Q: An arginine stands out at this site, beside a hydrophobic patch and several acidic residues. It belongs to the target, a DUF1858 domain-containing protein from Aquificaceae.

Target: MAAVMRFSEDMPLTTLLEIAPECEEILMNYGLKKIKEDGVYEIVVPRLTIKGFITLMNLKEEQKEELVSKLEEIYNKKLSGG

Starting antibody Fv: VH: EVQLVESGGGLVQPGGSLRLSCAASGYTISDSWMNWVRQAPGKGLEWVGRINTKTFSTQYSGKFKGRFTISADTSKNTAYLQMNSLRAEDTAVYYCARSNRKYFYALDVWGQGTLVTVSS VL: DIQMTQSPSSLSASVGDRVTITCRSSQSILLSVFKRLLEWYQQKPGKAPKLLIYKASSLQSGVPSRFSGSGSGTDFTLTISSLQPEDFATYYCFQFNIYEATFGQGTKVEIK

Here is the predicted structure of the unmutated complex.
Amino acid sequence: MAAVMRFSEDMPLTTLLEIAPECEEILMNYGLKKIKEDGVYEIVVPRLTIKGFITLMNLKEEQKEELVSKLEEIYNKKLSGG
Amino acid sequence: EVQLVESGGGLVQPGGSLRLSCAASGYTISDSWMNWVRQAPGKGLEWVGRINTKTFSTQYSGKFKGRFTISADTSKNTAYLQMNSLRAEDTAVYYCARSNRKYFYALDVWGQGTLVTVSS
Amino acid sequence: DIQMTQSPSSLSASVGDRVTITCRSSQSILLSVFKRLLEWYQQKPGKAPKLLIYKASSLQSGVPSRFSGSGSGTDFTLTISSLQPEDFATYYCFQFNIYEATFGQGTKVEIK
């Protein structure tokens, strides 16, 4: 079995979305929707980590904490089989 | 074998128009972005713009906004660069180049280029 | 908008020399977000450019191991560890910002 990657803000978005596809809808609410509407999703998303996305969207600290908490919860649930 | 072939270059007078074609073979263009890059004689590379061949969304360098239009016809596996109101400084070799997901959308395949000369 | 400045603009070197070319971006925050996707291209006279390195440090298939890329943030480096006769060419760095892309001005590598 391949080693399982722990949740981290340094994790590539593509890795996050491979394991936990439900995270995409959450990211849409924090700025990814604009990137998709502008037609650049497939160029931008492969170049980002979670931290990179937070920086690009200039999220305030409370928005960052909220986003990271939601992503981590879903990701950890996927790792536990749930 | 994946190949891109540009055509449509030639001599044109200032103020004229020209349409370049980029014919792709060995893959289906709807799986990639197509870029146009130009190079004036003795000068460096200059990115003109690109088209997403699935959504047809386009992006341009601000230098060319309003004069150049990029399009694609997926049924002919071909992308196009429409150039209007041409000026002497538009004289260049024009390349098409695809952006491939495998190489994180780097320009992995280039055509040989087609020369556009704008001169009276 | 983003400017990519290469240094030097030209250099003369002998076969076997170690060659280093740098590329600096004017927009550090965007590059820190996308730092792993800077590219290097090689162009010989009369020929189309050829992809050498993508993601700052990954070699394109068929590129000799004497080529390497490194760097992060605003500063990136292309290194040729032992220059060969076929390496005399012009080298360009390339960076995407969200809505447009930019080449550096190029670095011409000439035989001494």
């Amino acid at each position: 079995m391949a080693a399982v990657m722990r949740f981290s803000e340094d994790m590539p978005l593509t890795t996050l979305l491979e394991i936990a596809p439900e995270c995409e809808e959450i990211l849409m609410n924090y700025g990814l929707k604009k990137i998709k509407e502008d037609g650049v999703y497939e160029i931008v998303v492969p170049r980002l980590t979670i931290k990179g996305f937070i920086t690009l969207m200039n999220l305030k600290e409370e928005q960052k904490e909220e986003l990271v908490s939601k992503l981590e919860e879903i990701y950890n649930k996927k790792l536990s089989g749930g | 074998e994946v190949q891109l072939v540009e055509s449509g270059g030639g001599l044109v007078q200032p103020g004229g128009s020209l349409r370049l074609s980029c014919a792709a073979s060995g893959y289906t263009i709807s799986d990639s972005w197509m870029n146009w890059v130009r190079q004036a004689p003795g000068k460096g590379l200059e990115w003109v713009g690109r088209i997403n061949t699935k959504t047809f969304s386009t992006q341009y360098s601000g230098k060319f906004k309003g004069r150049f239009t990029i399009s694609a016809d997926t049924s002919k596996n071909t992308a196009y660069l429409q150039m209007n109101s041409l000026r002497a400084e538009d004289t260049a070799v024009y390349y098409c180049a695809r952006s491939n997901r495998k190489y994180f959308y780097a320009l992995d395949v280039w055509g040989q280029g087609t020369l556009v000369t704008v001169s009276s | 908008d983003i400017q990519m400045t290469q240094s030097p603009s030209s250099l003369s070197a002998s076969v076997g020399d170690r060659v280093t070319i740098t590329c600096r971006s004017s927009q550090s925050i965007l590059l820190s977000v996308f730092k792993r996707l800077l590219e290097w291209y090689q162009q010989k006279p009369g020929k189309a450019p050829k992809l050498l390195i993508y993601k700052a440090s990954s070699l394109q298939s068929g590129v000799p191991s004497r080529f390497s890329g490194s760097g992060s943030g605003t500063d990136f480096t292309l290194t040729i560890s032992s220059l060969q006769p076929e390496d005399f060419a012009t080298y360009y760095c390339f960076q995407f910002n969200i809505y447009e892309a930019t080449f550096g001005q190029g670095t011409k590598v000439e035989i001494k």

How are variants judged?

A: Each is compared with the template, the best design so far. All structures and outcomes here come from computation rather than measurement. HC and LC mark the antibody's heavy and light chains, each numbered sequentially; unmarked residues are the target's.

Q: The backbone of HC Phe104 hydrogen-bonds to target Arg47, while LC Tyr99 hydrogen-bonds to Asp38 and touches Val40. Do HC F104D and LC Y99N tend to improve or spoil binding?

A: They tend to spoil predicted binding. No reliable pose emerges; losing either aromatic ring could be responsible.

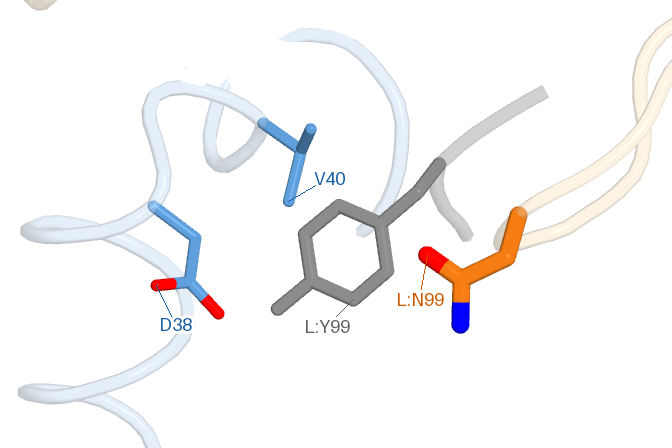
LC Y99N near Asp38 and Val40, with the old side chain gray, the new orange and target residues blue. Each close-up shows one of several predicted models, with close polar atoms joined by dashes; a bond that most other predictions lack is treated as absent in the text.

Q: Do HC W33L, HC Y105T, LC V33I and LC Y99F give better affinity? HC Trp33 and HC Tyr105 both contact Glu42 and Ile43, LC Val33 meets Gly52 and Thr55, and LC Tyr99 hydrogen-bonds to Asp38.

A: No, poorer predicted affinity. The placement is uncertain, and no single change can be blamed.

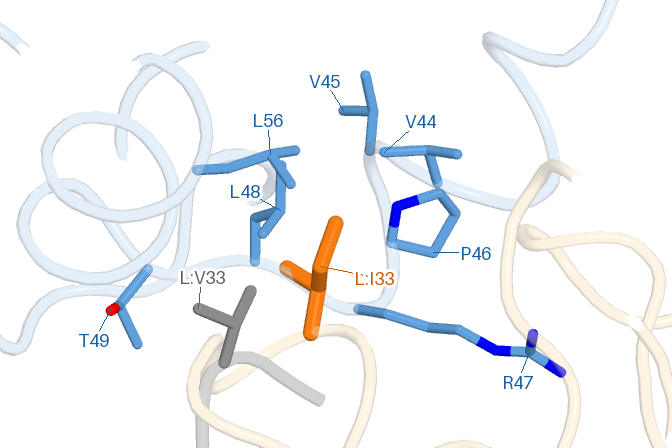
LC V33I overlaid on the template's pose near Arg47, Leu48 and Leu56.

Q: HC Y105H and LC F34Y alter rings lying against Glu42 and Ile43, and against Val44, Arg47 and Leu48, respectively. True or false: this variant binds less tightly.

A: True, it is predicted to bind less tightly. Its contacts are unresolved, but extra polarity may suit these partly hydrophobic surroundings poorly.

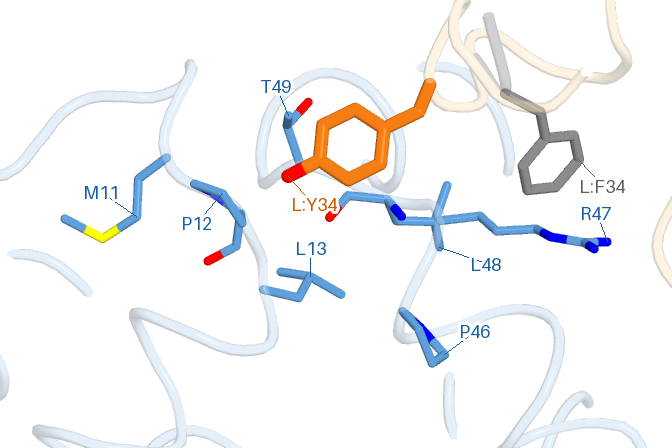
LC F34Y overlaid on the template's pose near Arg47 and Leu48.

Q: Do HC W33L and LC V33I alone improve or spoil binding? The tryptophan covers Gly39, Val40 and Ile43 and hydrogen-bonds to Glu42; the valine touches Gly52 and Thr55.

A: They improve modelled binding, and this becomes the template. HC Leu33 keeps only Ile43, while LC Ile33 adds Leu56. Elsewhere, HC Gln59 settles against Val40 and HC Phe104 against Arg47. The added packing may outweigh the lost hydrogen bonding.

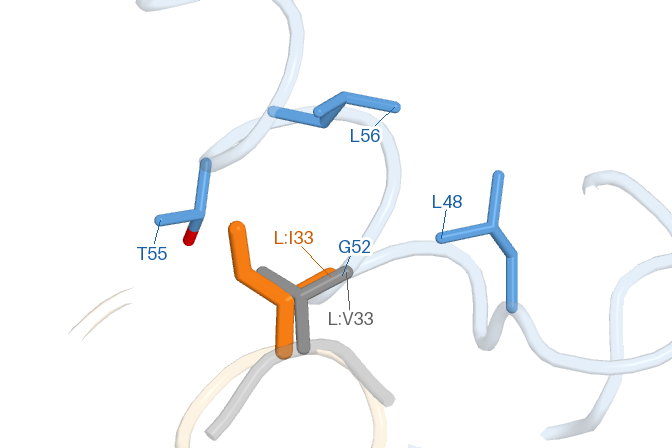
LC V33I beside Gly52, Thr55 and Leu56.

Q: Do HC R50P, HC S57A, HC Y105K and LC I98V raise affinity? In order, the old residues graze Ile43, skim Glu37 through Gly39, rest on Glu42 and Ile43, and meet Val44.

A: No, predicted affinity is far poorer, with no dependable pose. Proline might distort the antibody, or lysine might sit badly against Ile43.

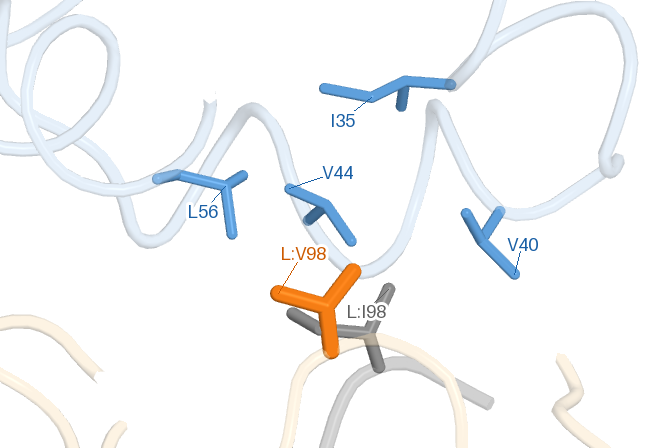
LC I98V among Ile35, Val40, Val44 and Leu56.

Q: HC Arg50 brushes Ile43, LC Glu39 forms a salt bridge with Arg47, LC Ile98 touches Val44, and LC Tyr99 contacts Asp38 and Val40. True or false: HC R50L, LC E39I, LC I98L and LC Y99N weaken binding.

A: True, computed binding is much weaker. The arrangement is unclear, though removing Arg47's acidic partner is one plausible cost.

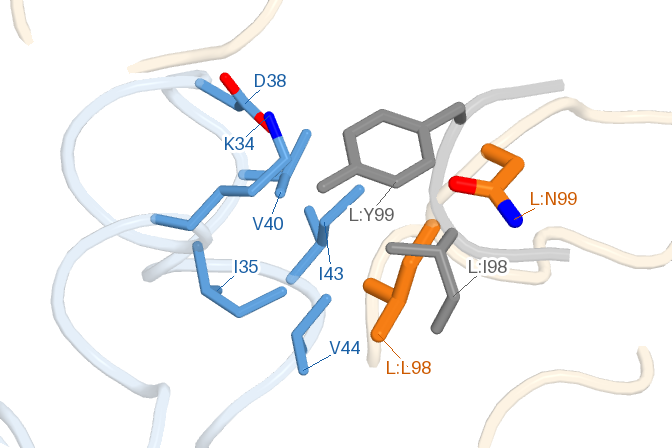
LC I98L and LC Y99N overlaid on the template's pose near Asp38, Val40 and Val44.

Q: HC Phe104 lies against Pro46 and Arg47, and LC Tyr99 against Asp38 and Val40. Do HC F104Q and LC Y99D help or spoil binding?

A: They spoil predicted binding badly. No trustworthy pose results, but both rings are gone, and the new aspartate might repel Asp38.

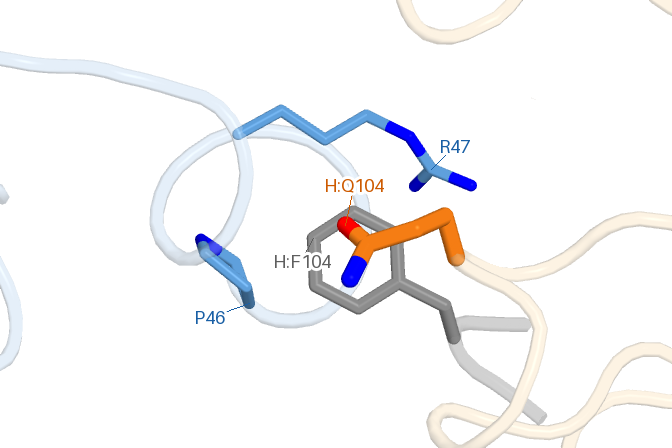
HC F104Q beside Pro46 and Arg47.

Q: LC Arg36 has no steady target contact, and LC Ile98 touches Val44. Do LC R36D and LC I98V give better affinity?

A: Yes, better predicted affinity, and both carry forward. LC Asp36 forms a salt bridge with Arg47, and LC Val98 meets Val40, Val44 and Leu56. The antibody shifts, bringing HC Asn52 and HC Thr55 to Glu37's backbone. Charge pairing and a snugger fit may both contribute.

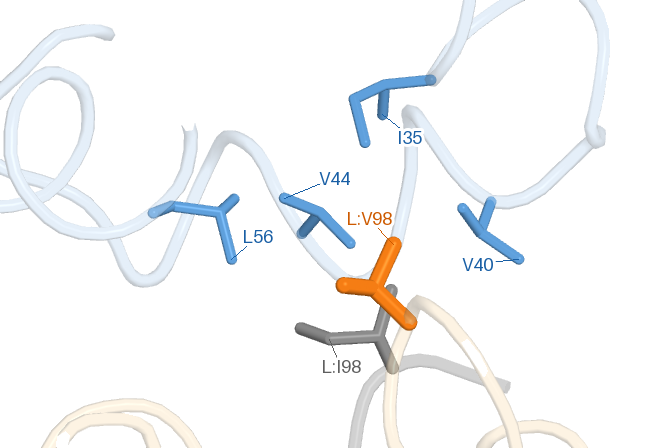
LC I98V with Ile35, Val40, Val44 and Leu56.

Q: HC Thr55 and LC Tyr99 now hydrogen-bond to the backbones of Glu37 and Leu56, respectively. True or false: HC T55N with LC Y99M binds less tightly.

A: True, far less tightly in the prediction. The new contacts are uncertain, but methionine offers neither tyrosine's ring nor its hydroxyl, which may matter.

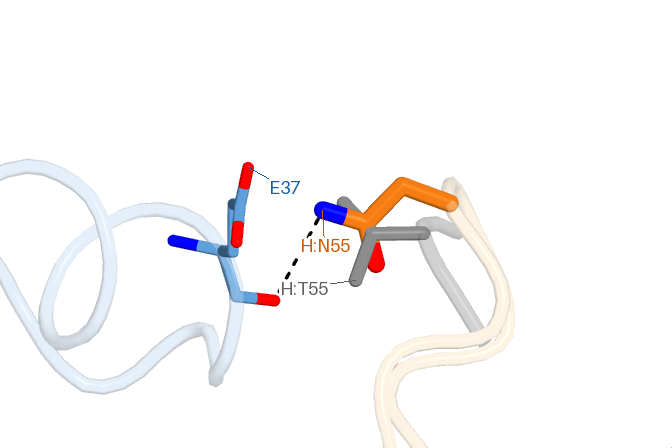
HC T55N beside Glu37.

Q: Do LC F96L and LC Y99R improve or spoil binding? The phenylalanine covers Val40 and Ile43, and the tyrosine Leu56.

A: They are expected to spoil it greatly. No clear placement emerges; a smaller side chain and a new charge probably suit this hydrophobic patch poorly.

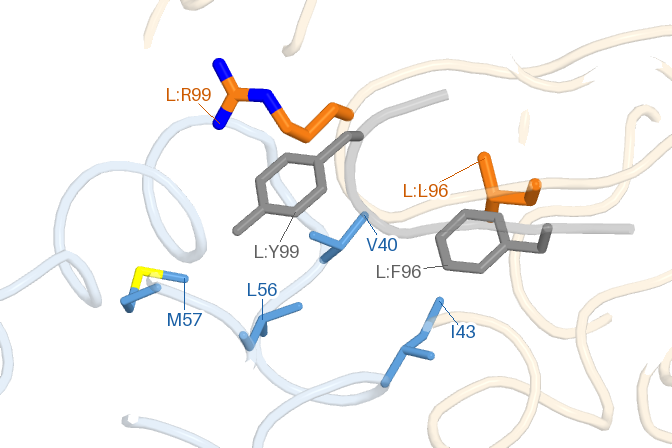
LC F96L and LC Y99R near Val40, Ile43, Leu56 and Met57.

Q: HC Asn52 contacts Glu37 and Asp38, and LC Phe34 rests on Val44 and Arg47. Is affinity better with HC N52K and LC F34I?

A: No, computed affinity is far poorer, and the pose is unsettled. Losing a short hydrogen-bonding side chain or a broad ring could explain it.

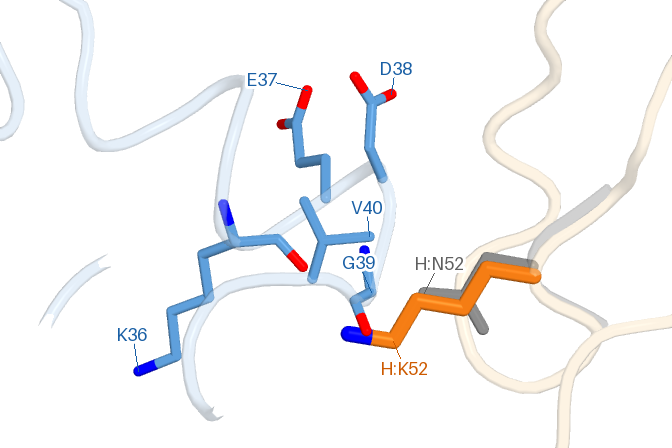
HC N52K overlaid on the template's pose near Lys36, Glu37 and Asp38.

Q: HC Asn52 hydrogen-bonds to Glu37's backbone, while LC Lys55 sits near the similarly charged Arg47. True or false: HC N52W with LC K55R loosens binding.

A: True, predicted binding is much looser. HC Trp52 lies across Glu37, Asp38 and Gly39 without that hydrogen bond, LC Arg55 keeps the like charge, and LC Tyr99 leaves Leu56 for Lys34. The bulky tryptophan may disturb the fit.

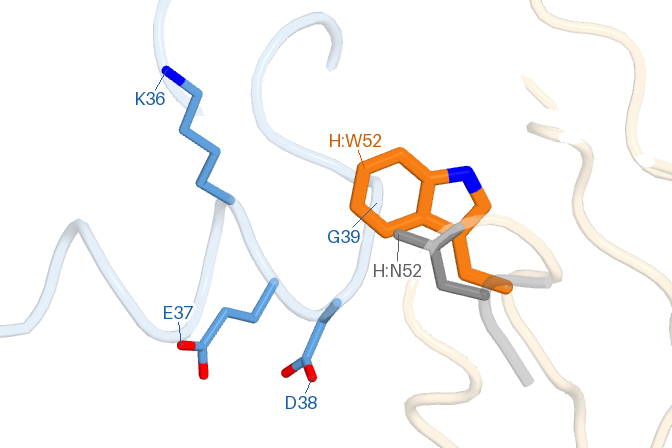
HC N52W beside Glu37, Asp38 and Gly39.

Q: HC Thr55 hydrogen-bonds to Glu37's backbone, and HC Ser57 to Asp38. Do HC T55E and HC S57Y improve or spoil things?

A: They spoil modelled binding severely, leaving no credible pose. This acidic stretch may reject the added negative charge, the bulk, or both.

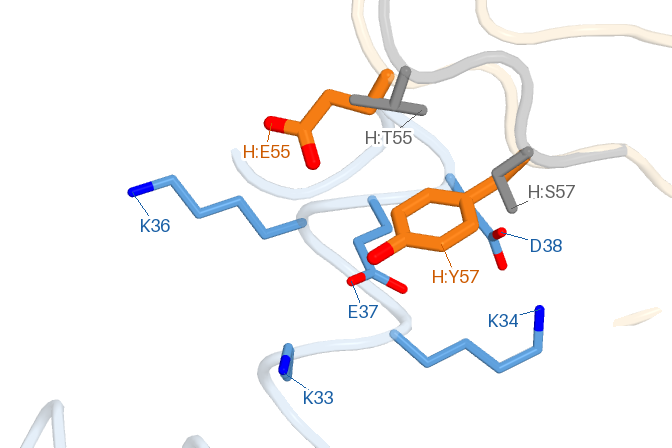
HC T55E and HC S57Y overlaid on the template's pose near Lys34, Glu37 and Asp38.

Q: Do HC S32Y, HC F56G, HC Y105L and LC Y99F give better affinity? The first two positions lack steady target contacts. HC Tyr105 touches Val40 and Ile43 and hydrogen-bonds to Gly39's backbone; LC Tyr99 hydrogen-bonds to Leu56's.

A: Yes, better predicted affinity, making this the template. HC Leu105 keeps Val40 and Ile43, LC Phe99 meets Leu56 and Met57, and HC Arg101 takes over the bond to Gly39. HC Tyr32 and HC Gly56 still make no steady contact. Both original tyrosine hydroxyls seem dispensable here, though no change can be credited alone.

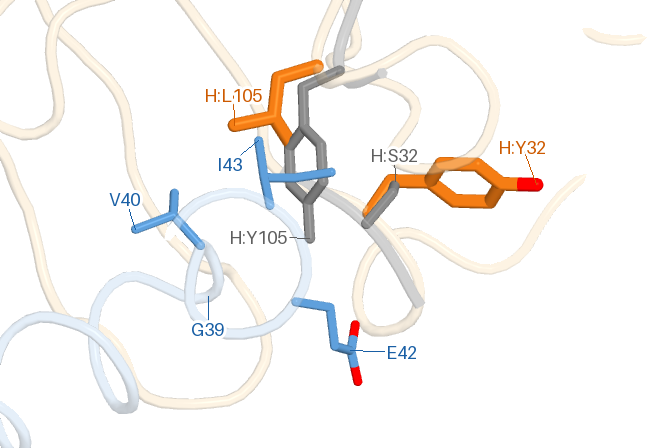
HC Y105L and HC S32Y with Gly39, Val40 and Ile43.

Q: LC Leu37 leans on Arg47, and LC Phe99 on Leu56 and Met57. True or false: LC L37V with LC F99D binds less tightly.

A: True, as predicted. LC Val37 only grazes Arg47, and LC Asp99 has no lasting contact, so lost packing is the likely cause.

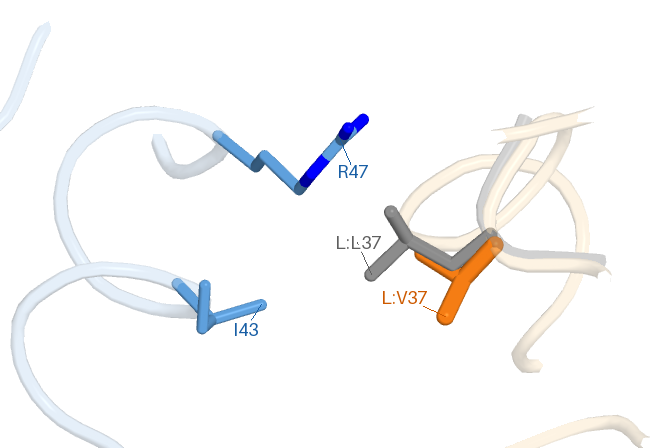
LC L37V beside Ile43 and Arg47.

Q: HC Thr53 makes no steady target contact, while LC Ile33 now touches Arg47 and Leu48. Do HC T53A and LC I33Y improve or spoil binding?

A: They improve predicted binding, and both are kept. LC Tyr33 lies on Leu48 and Gly52, hydrogen-bonding to Thr49 and Gly52's backbone; HC Ala53 has no steady contact. Glycine plausibly leaves room for the ring, although the changes' effects cannot be separated.

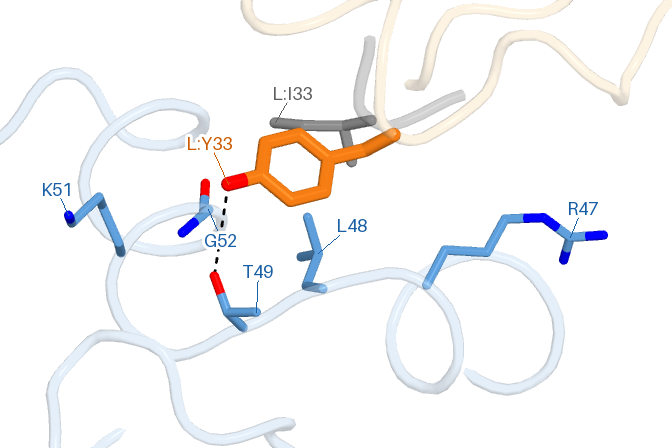
LC I33Y beside Leu48, Thr49 and Gly52.

Q: Which design is best overall?

A: That last one, predicted to bind far better than the start. It carries HC S32Y, W33L, T53A, F56G and Y105L, with LC V33Y, R36D, I98V and Y99F.

Final sequence: VH: EVQLVESGGGLVQPGGSLRLSCAASGYTISDYLMNWVRQAPGKGLEWVGRINAKTGSTQYSGKFKGRFTISADTSKNTAYLQMNSLRAEDTAVYYCARSNRKYFLALDVWGQGTLVTVSS VL: DIQMTQSPSSLSASVGDRVTITCRSSQSILLSYFKDLLEWYQQKPGKAPKLLIYKASSLQSGVPSRFSGSGSGTDFTLTISSLQPEDFATYYCFQFNVFEATFGQGTKVEIK

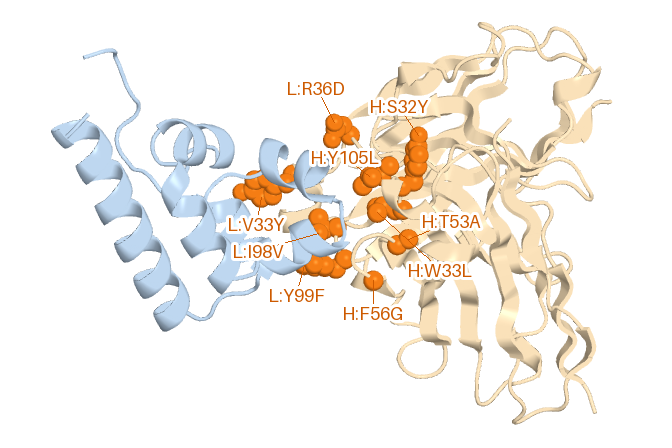
The whole final complex, target pale blue and antibody pale orange, with side chains that differ from the start as orange spheres.

Q: What does this target want from a binder?

A: The predictions favor hydrophobic cover for Val40, Ile43, Val44 and Leu56, supplied by HC Phe104, HC Leu105, LC Phe96, LC Val98 and an aromatic ring at LC position 99. Around Arg47, they favor acidic LC Asp36 with packing from LC Phe34 and LC Leu37, while LC Tyr33 reaches Thr49 and Gly52. Glu37 and Asp38 suit the small, polar HC Asn52, HC Thr55 and HC Ser57.

They disfavor bulk or charge at those small polar positions, and nonaromatic replacements at LC position 99. Because every variant combines changes, these preferences remain inferences.